The target is a bacterial phosphoesterase, or possibly one domain of it. Its binding site spans a helical surface and neighbouring loops, including the end of the chain.

Target sequence: MKIAVLSDTHGNYPLAIKMLDRISDLDCIIHLGDVLHDADIIEQALCIPVIKLAGNCDSSPKVKREFLLNICGKSIFLSHGDLYRVKSGIGRIYEKAFSVSADIVLYGHTHVPAVQKKGEILLVNPGSLKEAEVPQSLAIIHLNDTEASAEIILVKDVDLSETLFA

The binder is a nanobody, numbered sequentially along its chain, and it starts as: QVQLVESGGGLVQAGGSLRLSCAASGYTFSILEMGWFRQAPGKEREGVAAMNLGNGKTLYADSVKGRFTISRDKGKNTVYLQMDSLKPEDTATYYCAALVFRRGGGFTIQWGQGTQVTVSS

In the starting complex, the binding loops CDR1 and CDR3 meet the target helices around Ile17 and Ala45, as well as its tail around Leu164. CDR2 faces target Asn12, Glu131 and Phe165. All structures and changes in binding are computational predictions, unconfirmed by measurement. Each variant is made from the current lead, the best design up to that point, and substitutions are always in the binder.

Computed against the starting design, Glu33 to Val is strongly negative for binding. This CDR1 glutamate forms a salt bridge with target Lys18 and hydrogen bonds with Thr163 and the backbone of Leu164. A valine side chain can make none of these, which probably explains why no reliable complex emerges.

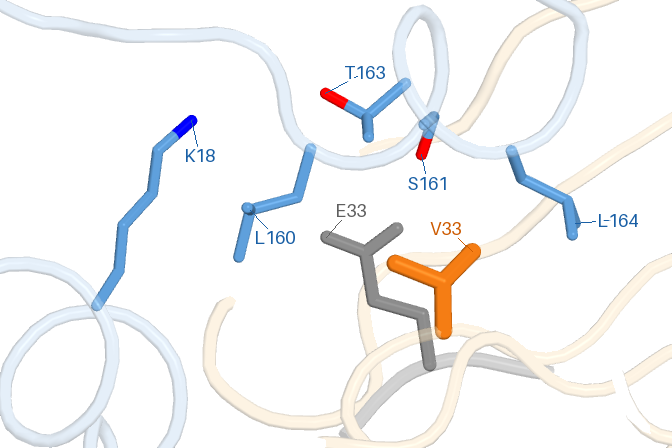
Glu33 to Val, with the old side chain in gray, the new one in orange, and target residues including Lys18, Thr163 and Leu164 in blue. These views use one predicted model apiece and draw its polar contacts as dashes; the description keeps to bonds found in a majority of the models.

Taken alone, the Glu33 to Leu variant is predicted to bind far less tightly than the current lead. Leucine is closer to glutamate in size, yet the binder again cannot be placed with confidence. The likely need here is for charge and hydrogen bonding, so Glu33 stays.

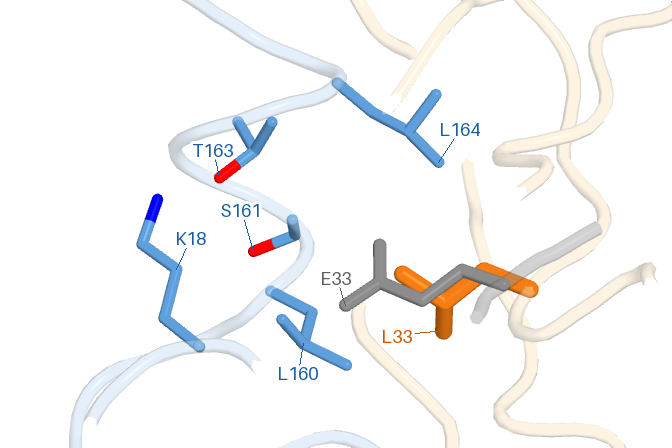
Glu33 to Leu, beside target Lys18, Thr163 and Leu164.

For the variant with Leu32 to Phe and Phe101 to Leu, the modelled interface binds much worse. In the lead, Leu32 of CDR1 rests on target Pro14, Ile17 and Lys18, while Phe101 of CDR3 covers Ile17, Asp21, Ala45 and Leu46. The swap may crowd one spot and underfill the other, but there is no dependable structure to check.

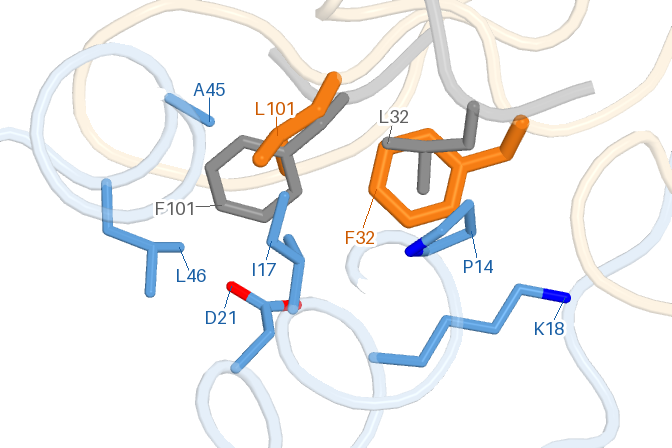
Leu32 to Phe and Phe101 to Leu, with target Pro14, Ile17, Lys18, Asp21, Ala45 and Leu46.

Against the target, the form with Leu53 to Ala and Ala98 to Gly is predicted to perform better than the current lead. Position 53 in CDR2 only grazes target Tyr13, and as alanine also Pro14. Position 98 in CDR3 brushes target Leu164 before and after. Such light contacts do not explain the gain. Both substitutions are carried forward.

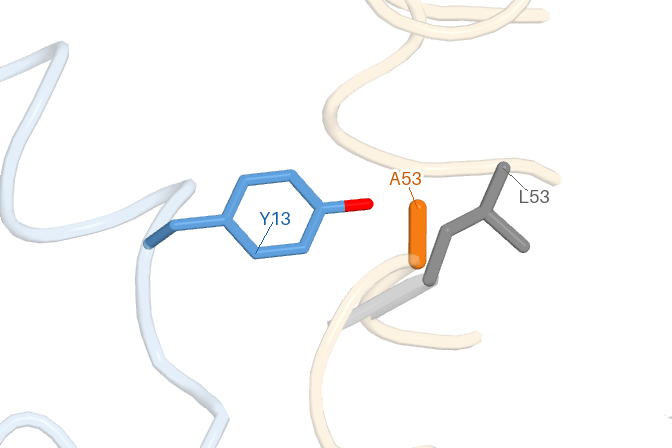
Leu53 to Ala, beside target Tyr13.

Computed against this new lead, Ser30 to Leu with Phe101 to Tyr is positive for binding. Ser30 in CDR1 has no lasting contact, whereas leucine reaches target Tyr13 and Ile41. Tyr101 keeps the ring's contacts and adds a hydrogen bond to target Asp21. Elsewhere, binder Gly104 gains a backbone hydrogen bond to target Ala45, while binder Phe29, Leu32 and Leu99 lose some packing. Both substitutions are kept, though this comparison cannot divide the credit.

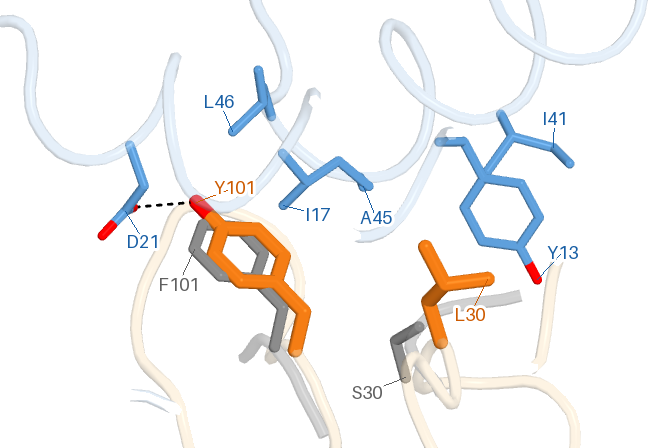
Ser30 to Leu and Phe101 to Tyr, with target Tyr13, Ile17, Asp21, Ile41, Ala45 and Leu46.

On its own, Gly54 to Leu is expected to make binding much weaker. The CDR2 glycine lies lightly against target Gly11, Tyr13 and Pro14, and leucine presses on Asn12 and Pro14. Although some packing is gained elsewhere, binder Leu30 leaves target Tyr13 and Ile41, and binder Glu33 loses its hydrogen bond to Thr163. The added bulk seems to shift the wider interface, and glycine stays.

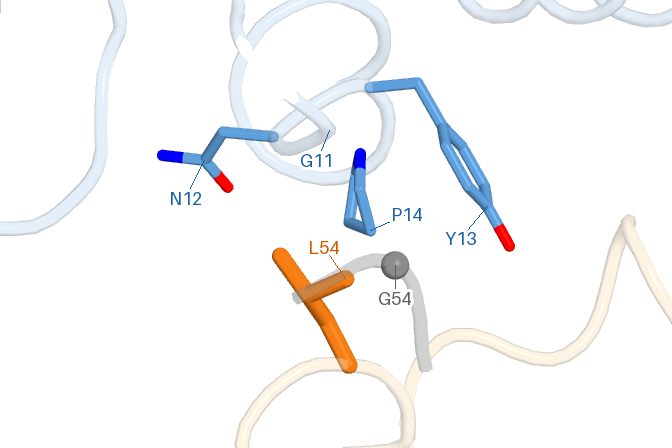
Gly54 to Leu, beside target Gly11, Asn12, Tyr13 and Pro14.

For the Leu30 to Ser variant, the interface is predicted to bind better. The leucine's contacts go, as do those of binder Arg103 and Gly104 with target Cys47 and Ala45. In return, binder Phe29 settles on target Gln44 and Ala45, and Leu32 regains target Lys18, so the leucine may have been displacing its neighbours. This variant becomes the lead. With serine restored, Tyr101 is all that remains of the earlier pair, which marks it as the helpful substitution.

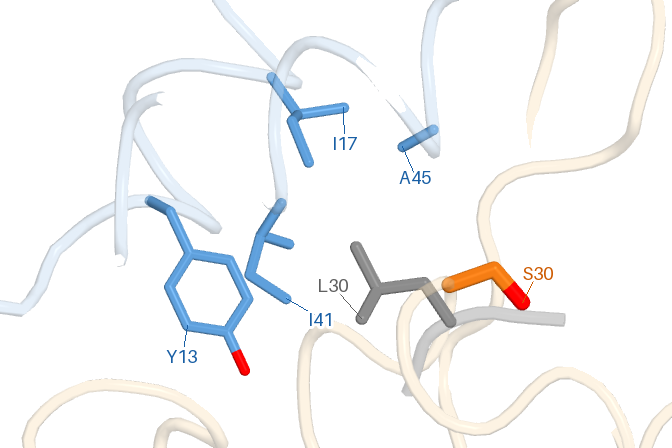
Leu30 to Ser, with target Tyr13, Ile17, Ile41 and Ala45.

The form with Tyr101 to Gly and Gly105 to Pro performs far worse than the current lead in the predictions. It removes the ring that covers the target helices and stiffens CDR3 near target Asp21. Either change could account for the lack of a credible bound structure.

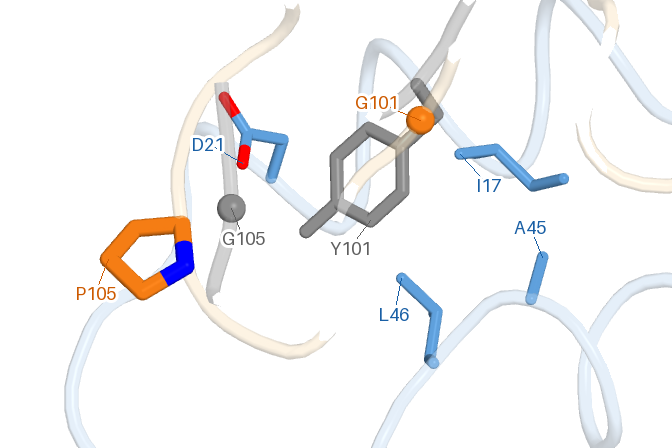
Tyr101 to Gly and Gly105 to Pro, with target Ile17, Asp21, Ala45 and Leu46.

The computed effect of Phe29 to Ser with Leu32 to Phe is strongly negative for binding. Serine gives up the CDR1 ring that lies on target Gln44 and Ala45, and phenylalanine adds bulk where leucine fits against Pro14, Ile17 and Lys18. Neither variant containing Phe32 yields a trustworthy complex, but neither tests it alone.

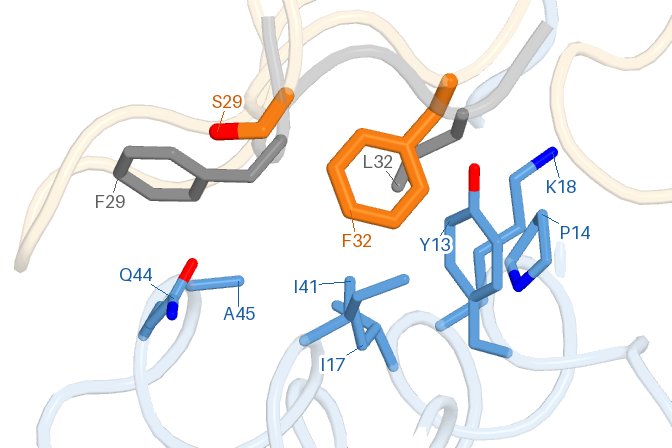
Phe29 to Ser and Leu32 to Phe, with target Pro14, Ile17, Lys18, Gln44 and Ala45.

Taken together, Gly35 to Asn and Phe107 to Leu are expected to weaken binding greatly. Asn35 in CDR1 makes fuller contact with target Leu164, but binder Glu33 and Leu99 lose packing on the tail. In CDR3, Phe107 spans target Lys18, Asp21 and Glu162, whereas leucine reaches only Glu162. Crowding and lost coverage may both contribute.

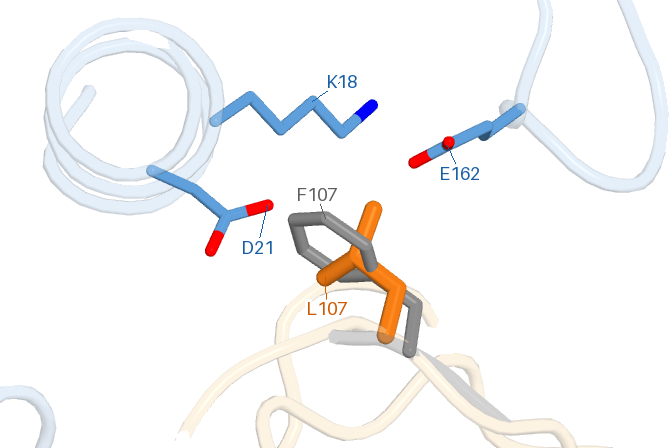
Phe107 to Leu, beside target Lys18, Asp21 and Glu162.

For the variant with Tyr101 to Asn and Phe107 to Arg, predicted binding is much worse. Both CDR3 rings give way to polar side chains, and the binder finds no convincing placement. Arginine might seem suited to target Asp21 and Glu162, but any attraction apparently fails to replace the aromatic packing.

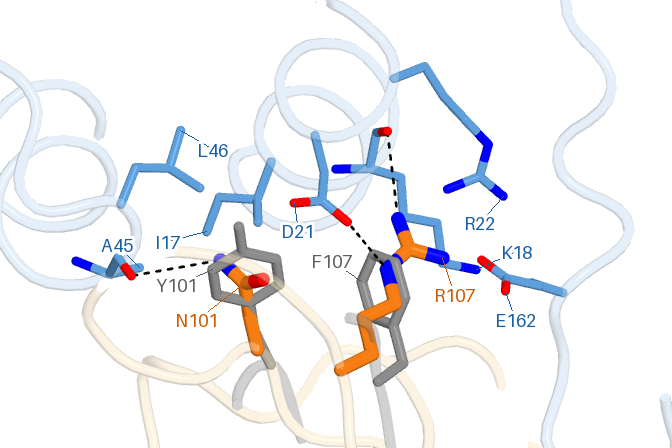
Tyr101 to Asn and Phe107 to Arg, with target residues including Ile17, Lys18, Asp21 and Glu162.

Against the target, the form with Gly35 to Asn and Ile109 to Leu is modelled as worse than the current lead. Leu109 in CDR3 keeps isoleucine's contact with target Leu164, and Asn35 again leans on that residue, while binder Leu99 loses target Thr163 and Leu164. Both Asn35 variants disturb Leu99, suggesting competition for space.

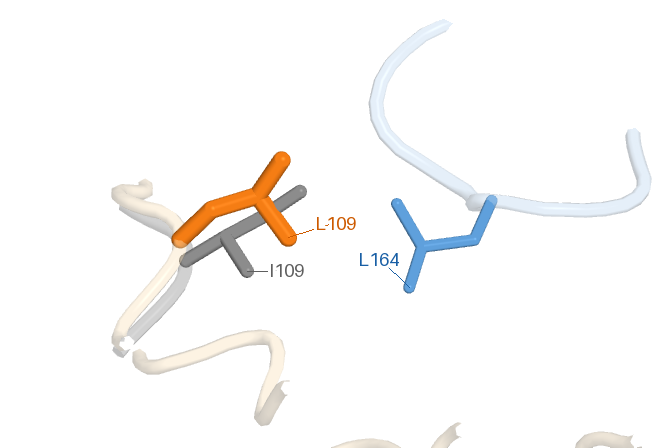
Ile109 to Leu, beside target Leu164.

Computed against the current lead, Leu99 to Val with Gly106 to Pro is strongly negative for binding. Within CDR3, valine still meets target Thr163 and Leu164, and Arg103 gains contact with target Cys47. However, the backbone hydrogen bond from Gly106 to target Asp21 disappears. Proline has no backbone NH and restricts loop shape, making it the likelier cause.

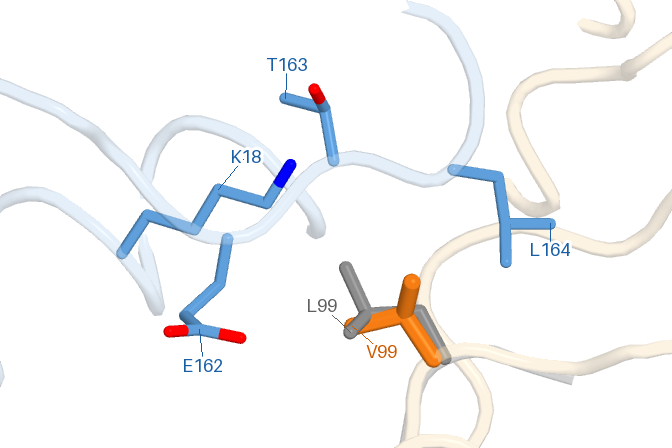
Leu99 to Val, with target Lys18, Glu162, Thr163 and Leu164.

By prediction, the variant with Leu59 to Tyr and Ile109 to Thr may well bind as tightly as the current lead. Tyrosine in CDR2 lies on target Phe165 just as leucine does. Thr109 nearly lets go of target Leu164, but binder Ala97 picks up contact there, perhaps compensating. The lead is unchanged.

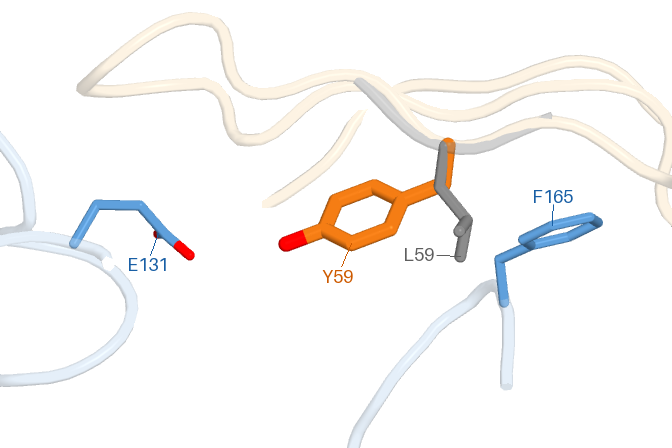
Leu59 to Tyr, beside target Glu131 and Phe165.

For the variant with Ala53 to Thr and Tyr101 to Phe, the modelled interface binds far worse. In the current lead, Ala53 makes a backbone hydrogen bond to target Tyr13, and threonine also bonds to that residue. Phe101 keeps the ring packing but loses the hydrogen bond to target Asp21. That loss probably matters, and extra bulk at position 53 may add to it.

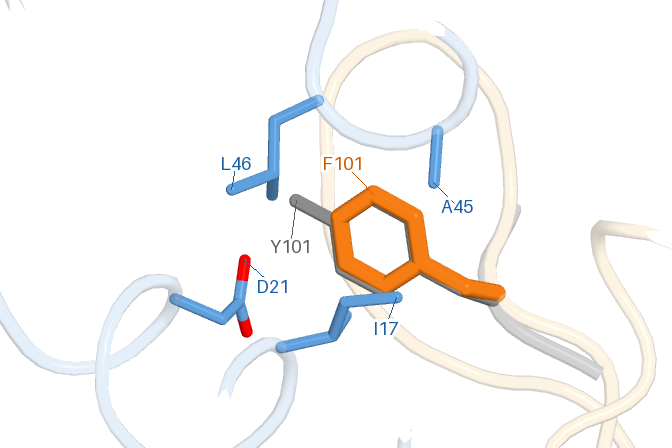
Tyr101 to Phe, with target Ile17, Asp21, Ala45 and Leu46.

The form with Lys57 to Arg and Tyr101 to Phe is expected to perform worse than the current lead. Arginine preserves the CDR2 salt bridge and packing with target Glu131. The evident loss is again the hydrogen bond to target Asp21, consistent with a useful role for the tyrosine hydroxyl.

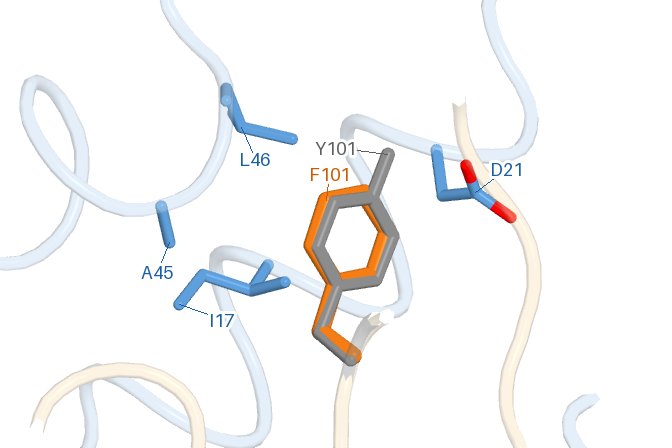
Tyr101 to Phe, beside target Asp21 and the nearby Ile17, Ala45 and Leu46.

Computed against the current lead, Ala53 to Phe with Gly54 to Ser is strongly negative for binding. Phe53 trades the backbone bond to target Tyr13 for packing on Pro14, while Ser54 makes a backbone hydrogen bond to target Asn12 and touches Pro14 and Leu15. New contacts also form elsewhere, but binder Asn52 loses its bond to Asn12, and binder Phe29 moves from Gln44 and Ala45 to Tyr13. As with Leu54, enlarging this turn appears to push the binder out of position.

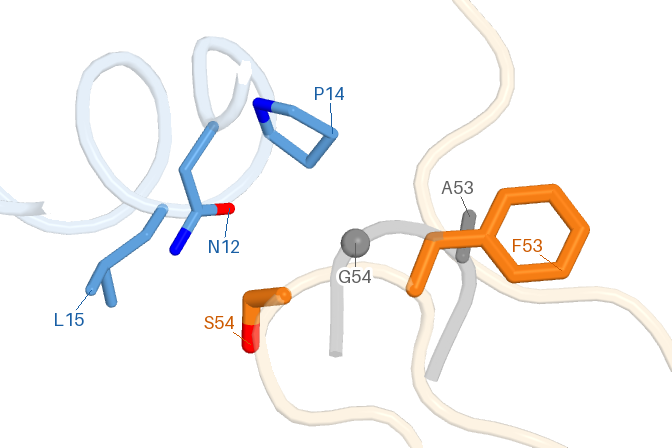
Ala53 to Phe and Gly54 to Ser, with the old binder laid onto the new pose beside target Asn12, Pro14 and Leu15.

The best design overall carries Leu53 to Ala, Ala98 to Gly and Phe101 to Tyr. It is predicted to bind far better than the start, and its interface is modelled with confidence.

Final sequence: QVQLVESGGGLVQAGGSLRLSCAASGYTFSILEMGWFRQAPGKEREGVAAMNAGNGKTLYADSVKGRFTISRDKGKNTVYLQMDSLKPEDTATYYCAGLVYRRGGGFTIQWGQGTQVTVSS

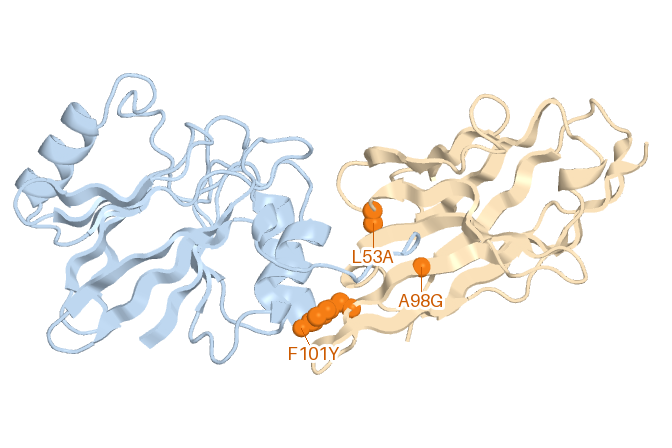
The whole final complex, with the target in pale blue, the binder in pale orange and the side chains that differ from the start as orange spheres.

Against this target, the predictions favor a binder with glutamate at position 33, linking target Lys18 to the tail, and tyrosine at 101, covering the helical patch while bonding to Asp21. They also favor keeping the hydrophobic Phe29, Leu32 and Phe107 against the helices and Leu99 against the tail, although that evidence comes from paired substitutions. In CDR2, Asn52, Asn55 and Lys57 supply polar contacts to the target loops. Binder positions 59 and 109 appear more tolerant, accepting tyrosine and threonine together.

Around these contacts, the predictions favor small residues: serine at 30, alanine at 53, and glycine at 35, 54, 98 and 106. They disfavor aliphatic replacements for Glu33, loss of the CDR3 rings, proline at 105 or 106, and bulk in the CDR2 turn, where a larger side chain can gain contacts of its own while costing the binder others.